# Designing a nanobody against octopus profilin

The target is profilin from octopus.

Target sequence: MHDIVFVPIGYLTKTVAWKKWLHHVVKKLRNWELKEGAIVCKNGNVIAVSHQFHINMNEFKEIICCFVYQDVEMVSLMGITYCIKSISDSQLVAFNGKHYLIVSQTESMFIFFKCTTRLKSILVADWLKKTAQKIQERHY

Starting nanobody: EVQLVESGGGVVQPGGSLRLSCVASRINFSLSFMAWYRQTPGNQRDWLATISPEGDTRYADSVKGRFTVSRDNAKNTVYLQMNSLRPEDTALYYCRDLVSRYWGQGTLVTVSS

Modelled complex:
Amino acid sequence: MHDIVFVPIGYLTKTVAWKKWLHHVVKKLRNWELKEGAIVCKNGNVIAVSHQFHINMNEFKEIICCFVYQDVEMVSLMGITYCIKSISDSQLVAFNGKHYLIVSQTESMFIFFKCTTRLKSILVADWLKKTAQKIQERHY
Amino acid sequence: EVQLVESGGGVVQPGGSLRLSCVASRINFSLSFMAWYRQTPGNQRDWLATISPEGDTRYADSVKGRFTVSRDNAKNTVYLQMNSLRPEDTALYYCRDLVSRYWGQGTLVTVSS
């Protein structure tokens, strides 16, 4: 698991490095039923996505709105509505009846992952919270 | 890095009006949630109003009906129109980009007779 927390040197300028990191994480965390993910800069630039994950600008604004107000009950992603289960300044967890959506933020970006079960969502959420803190501490 | 510059503060009599401006740079203003806060000495900054990228607004109860937040996306500028000013509105006024969490430098408003 130590290599899963590694962040690429110069990640703000090297889209390829973040794509490799994302694919590595999805592969390594398959046992946690982690399916898809994305990394999106707070300015709206998509830095990396896994296979089939996509987010449009209106959906991205909804994610931002959730973190800004923290009183929003639902959010859409890939055209699917998720019910927000928990929200803090750093992390959002939501559920759509089939998948859990987990979103963490740093000062510069949002990191999205989806997984399938409640127990695995807890593991992914904890891991991503710690990983986002490490990314932030390295001033990426 | 994000820069937010407030202007328009000054001295005004009770019952008067002022319009504050905040010019933002180095952010994607089309995604910004812009907010106004104020601060009196010895106290925390109080939230006053927020405006979404689409122009939806929220207000603190203490300023509803007297203050109006607006935005001009072509100028990367957010405004606070303050009407019916009272002495208790005297404070340092800040704008904030809620996405990046950066603050402006503040502009002083003094309401006195």

All structures and binding changes here are computed predictions, not measurements.

## Around the target's Val68 and Tyr69

Should I expect the binder edit Leu98→Arg (numbered sequentially along the chain) to leave binding intact, or change it? Change it, and predicted binding is far worse. In CDR3, Leu98 rests against the target's Val68, whereas the arginine variant cannot be placed reliably. A long, charged side chain probably suits this nonpolar contact poorly. The starting design remains the current lead.

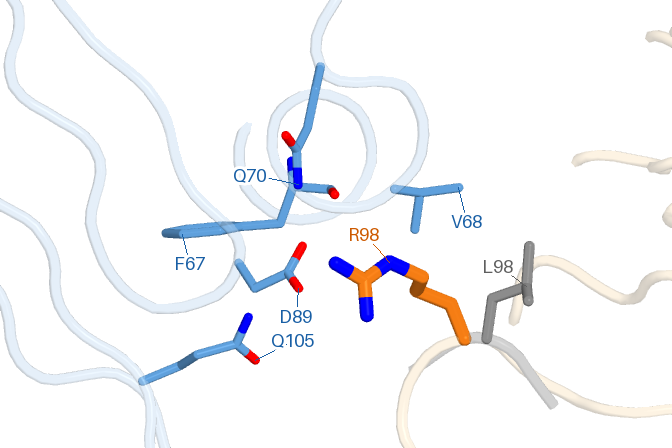
Binder edit Leu98→Arg is overlaid on the earlier pose, with the old side chain gray, the new one orange, and target residues including Phe67, Val68 and Gln70 blue. Each close-up shows one of several predicted models, with close polar atoms joined by dashes; some don't hold up in repeat predictions, and the text doesn't count them.

What does Thr50→Asp do to the strength of the complex? It is predicted to weaken it. The binder's Thr50, in CDR2, lies against the target's Tyr69, and aspartate trades that packing for a hydrogen bond. The cost of partly burying a charge may outweigh both this bond and a new salt bridge from binder Arg101 to target Asp89.

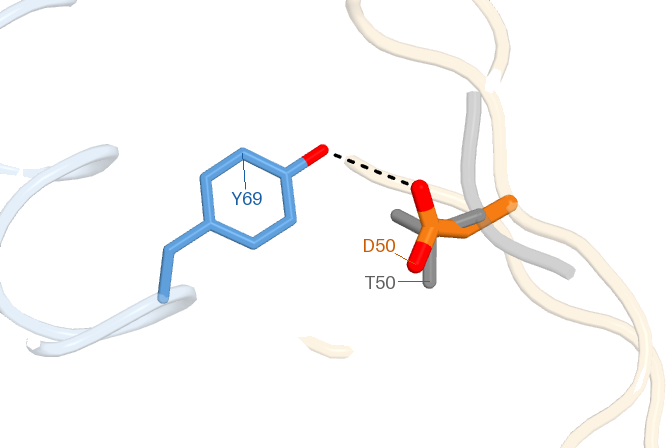
Binder edit Thr50→Asp is shown beside target Tyr69.

How is binding affected by Phe33→Tyr? Hardly at all, in the prediction. Either ring at this CDR1 position covers the target's Ile64, Cys65, Val68 and Tyr69, and binder Leu31 now reaches Ile64 too. The ring seems to do the work, with little added by the hydroxyl. Phe33 stays.

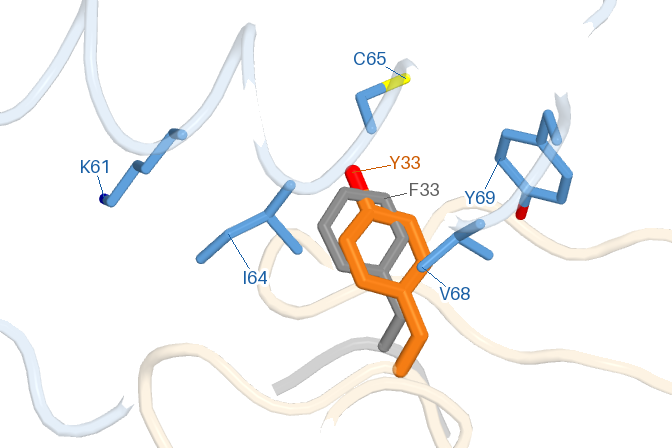
Binder edit Phe33→Tyr faces target Ile64, Cys65, Val68 and Tyr69.

## Around the target's Lys61 and Lys42

Is Ser30→Asn with Glu54→Asp likely to strengthen binding? Yes, predicted binding improves. Binder residue 30, in CDR1, only grazes the target's Lys61 before and after, while residue 54, in CDR2, keeps its salt bridge to that lysine. Binder Pro53 now also presses against Lys61. The shorter acid may draw the loop closer, but neither edit can be credited alone. Both enter the current lead.

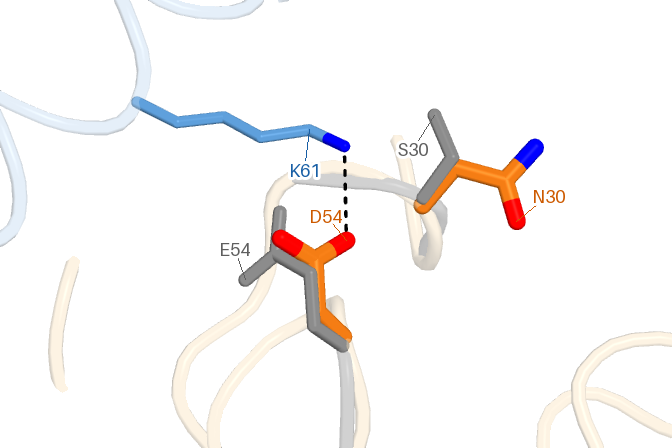
Binder edits Ser30→Asn and Glu54→Asp appear with target Lys61.

Should I expect Phe33→Met with Pro53→Glu to preserve binding? No, expect a large loss. In the current lead, Phe33 covers the target's nonpolar helical patch and Pro53 touches target Lys61, but the variant has no dependable pose. Losing the flat ring, the rigid proline or both could be responsible.

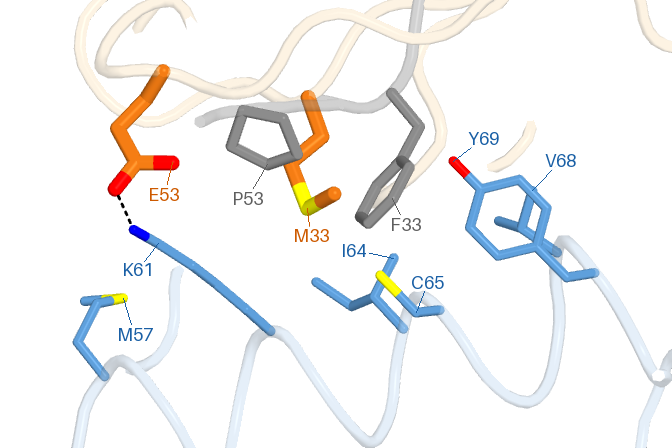
Binder edits Phe33→Met and Pro53→Glu are drawn with target Lys61, Ile64, Val68 and Tyr69.

What do Phe33→Tyr and Val99→Pro do to the complex? They greatly weaken it in the model, leaving its arrangement uncertain. The binder's Val99, in CDR3, contacts the target's Lys42 and hydrogen-bonds to it through the backbone. Proline restricts the backbone and lacks an amide hydrogen, so it could disrupt this fit. Since Tyr33 was tolerated earlier, proline is the likelier cause, though it is not tested alone.

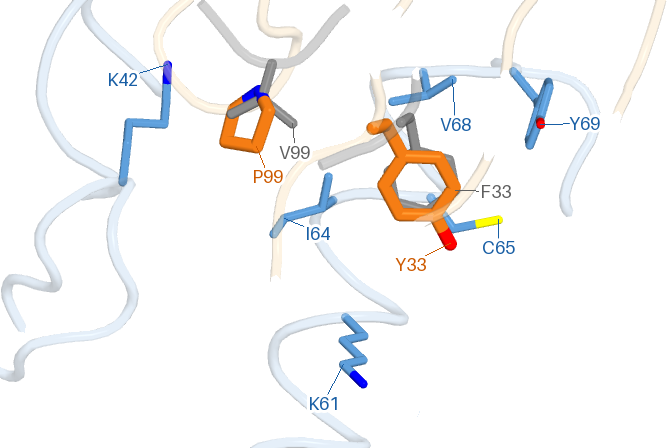
Binder edits Phe33→Tyr and Val99→Pro appear with target Lys42, Ile64, Val68 and Tyr69.

How is binding affected by Asn30→His with Asp54→Leu? Very negatively, by prediction. The binder's Asn30 only brushes target Lys61, but Asp54 forms a salt bridge to it that leucine cannot make. That loss is a plausible explanation, although the edits come together and no trustworthy pose emerges.

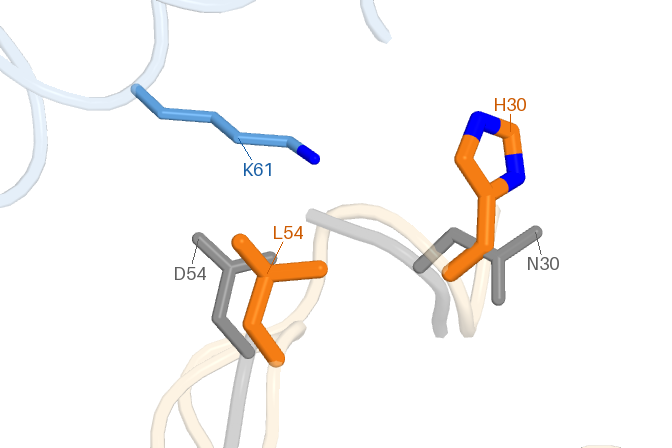
Binder edits Asn30→His and Asp54→Leu are shown near target Lys61.

## The CDR3 and CDR2 edges of the interface

Is Ser100→Trp likely to strengthen binding? Yes, the modelled complex is stronger. The binder's Ser100, in CDR3, has no lasting contact, whereas tryptophan lies against the target's Lys42, Asn43 and Ser108. Its broad ring appears to cover loop surface beyond serine's reach. Trp100 joins the current lead.

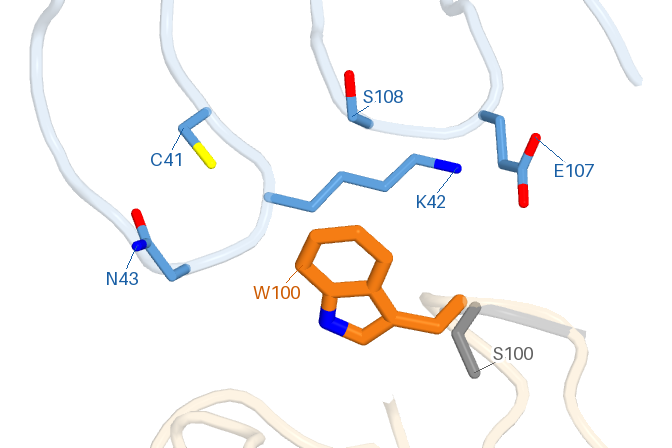
Binder edit Ser100→Trp is drawn with target Lys42, Asn43 and Ser108.

Should I expect Asp56→Ser to leave binding intact, or change it? Leave it intact, according to the prediction. Neither side chain at this CDR2 position engages the target consistently, which probably explains why the charge matters little. The edit is not kept.

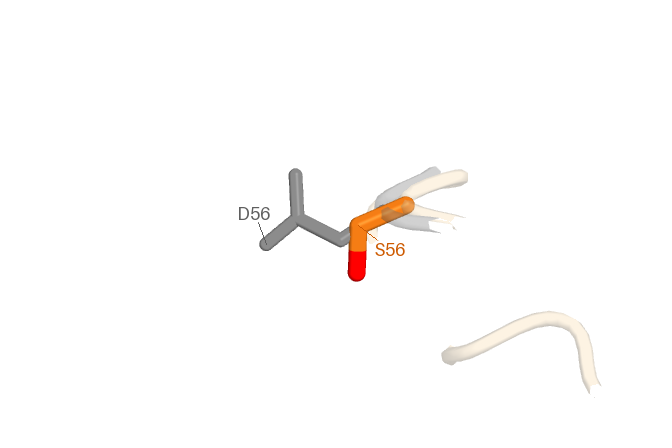
Binder edit Asp56→Ser has no target residue near enough to draw.

What do Asn30→Ser and Trp100→Arg do to the strength of the complex? They sharply reduce its predicted strength. Binder residue 30 loses its faint touch on target Lys61. Arg100 still reaches the target's Lys42 and Ser108, but not Asn43. Replacing a ring with a positive charge beside a lysine may be costly, though the edit at position 30 could contribute.

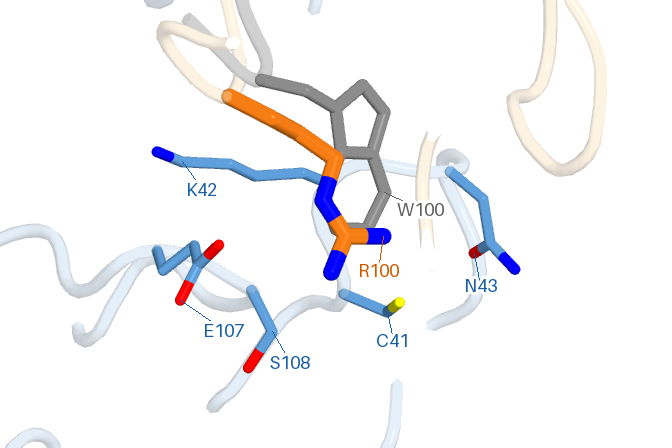
Binder edit Trp100→Arg appears with target Lys42, Asn43 and Ser108.

How is binding affected by Thr50→Asp, now made on the current lead? Predicted binding falls steeply. This time the aspartate both hydrogen-bonds to target Tyr69 and stays packed against it, while binder Trp100 loses target Ser108. Both results with this edit suggest that a hydrogen bond does not repay stripping water from a carboxylate here.

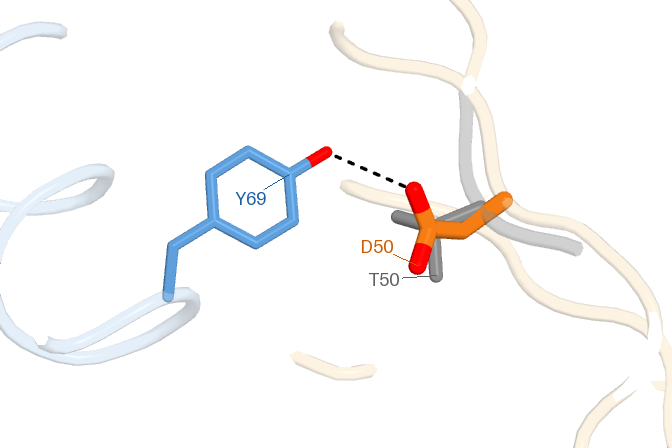
Binder edit Thr50→Asp is drawn next to target Tyr69.

## The target's Asn43 loop and neighboring helix

Is Leu31→Tyr with Phe33→Tyr likely to strengthen binding? No, it is predicted to weaken it. In CDR1, Leu31 nestles among the target's Asn43, Met57, Phe60 and Lys61, and tyrosine adds Gly44 and Ile64 to these. Binder residue 33 keeps its partners, but Pro53 parts from target Lys61. The extra bulk may shift the loops, so wider contact need not mean a better fit.

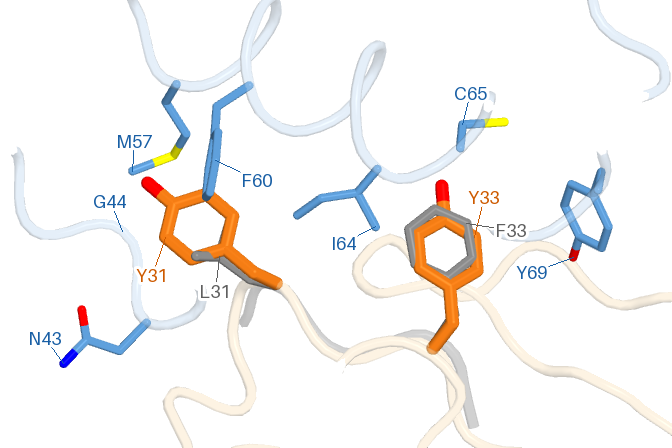
Binder edits Leu31→Tyr and Phe33→Tyr appear with target Asn43, Gly44, Phe60, Ile64 and Tyr69.

Should I expect Asn28→Thr with Leu31→Gln to change binding? Yes, expect it to be much worse. In CDR1, Asn28 touches target Asn43 and hydrogen-bonds to its backbone, whereas threonine holds no stable contact. Gln31 merely skims the target's Asn43 and Met57. Binder Pro53 loses target Lys61, and binder Arg101 gains target Gln105 but nears the like-charged Lys42. The lost hydrogen bond and lost nonpolar packing may both matter.

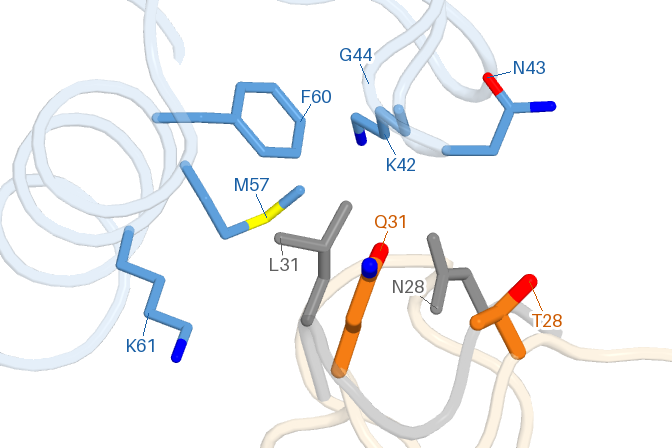
Binder edits Asn28→Thr and Leu31→Gln are shown with target Asn43, Met57, Phe60 and Lys61.

What does Trp100→Tyr do to the strength of the complex? Nothing notable is predicted. Tyrosine stays against target Lys42 and exchanges packing with Asn43 and Ser108 for a hydrogen bond to the Asn43 backbone. Either aromatic side chain seems to serve, and the current lead keeps Trp100.

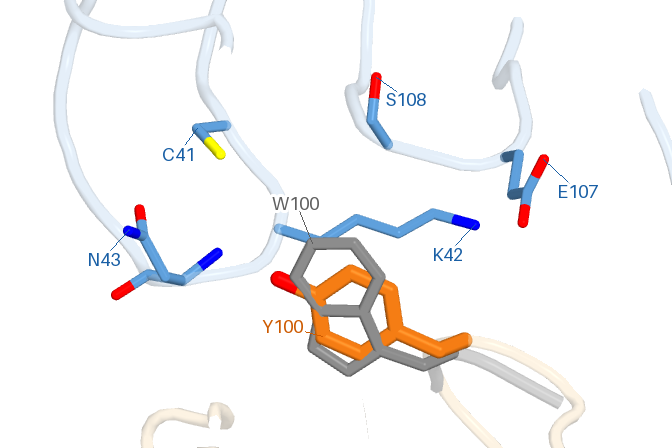
Binder edit Trp100→Tyr sits beside target Lys42, Asn43 and Ser108.

How is binding affected by Phe33→Tyr alone in the current lead? Computed binding is about the same, so Phe33 stays. The ring keeps its partners, while binder Leu31 gains target Ile64 and binder Pro53 loses target Lys61. This suggests that Tyr31 drove the loss in the double tyrosine variant, and that the Pro53 contact is not essential by itself.

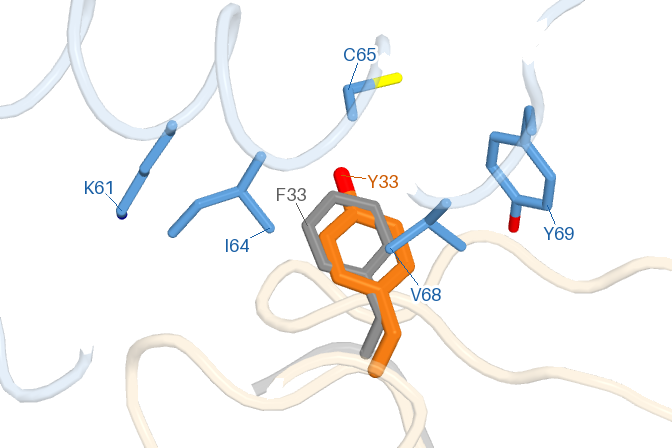
Binder edit Phe33→Tyr is drawn with target Lys61, Ile64, Cys65, Val68 and Tyr69.

Is Leu31→Met with Pro53→Gly likely to strengthen binding? No, modelled binding weakens. Methionine retains the target's Met57, Phe60 and Lys61 but loses Asn43, and glycine gives up proline's contact with Lys61. Binder Arg101 also approaches the positive charge of target Lys42. Looser packing or a floppier CDR2 could explain the loss, but the two edits cannot be separated.

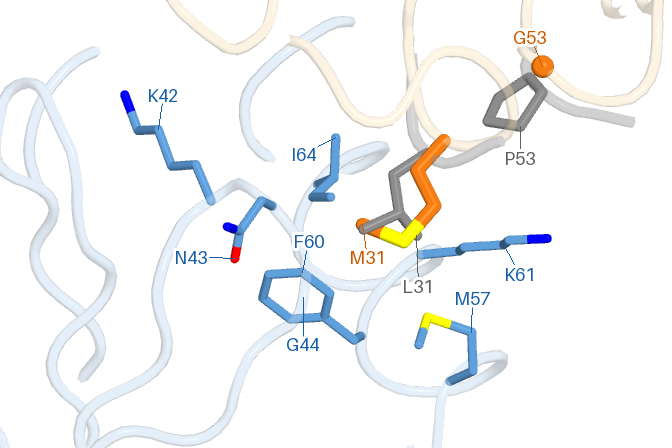
Binder edits Leu31→Met and Pro53→Gly appear with target Asn43, Met57, Phe60 and Lys61.

## The whole interface

The best design carries Ser30→Asn, Glu54→Asp and Ser100→Trp. It is predicted to bind far better than the starting nanobody, with a confidently modelled interface.

Final sequence: EVQLVESGGGVVQPGGSLRLSCVASRINFNLSFMAWYRQTPGNQRDWLATISPDGDTRYADSVKGRFTVSRDNAKNTVYLQMNSLRPEDTALYYCRDLVWRYWGQGTLVTVSS

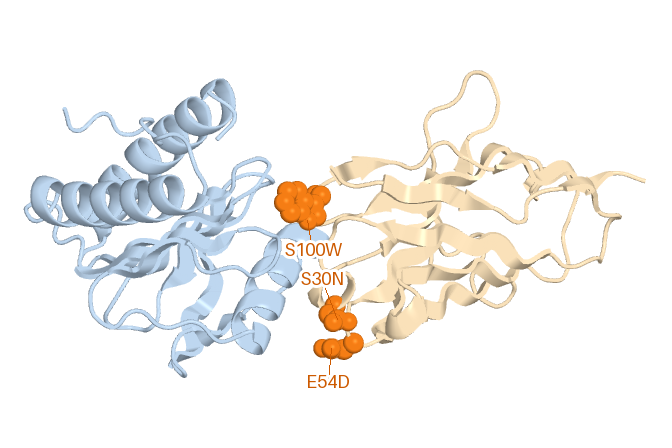
The final complex shows the target in pale blue and the binder in pale orange, with side chains that differ from the start as orange spheres.

The predictions favor uncharged packing against the target's helical patch: leucine at binder positions 31 and 98, phenylalanine or tyrosine at 33, and threonine at 50. Beside it, they favor binder Asp54 paired with target Lys61, in the company of Pro53 and Asn30. At the target's Lys42 and Asn43, they favor keeping binder Asn28 and Val99 and adding tryptophan or tyrosine at 100. Binder Arg58 pairs with target Asp71, and binder Arg101 bonds to the backbone of target Asp89, though neither arginine is tested.

The predictions disfavor aspartate at binder position 50 and arginine at 98. Less certainly, because the evidence comes from paired edits, they also argue against tyrosine or glutamine at 31, proline at 99, arginine at 100, and removing the ring at 33 or the acid at 54.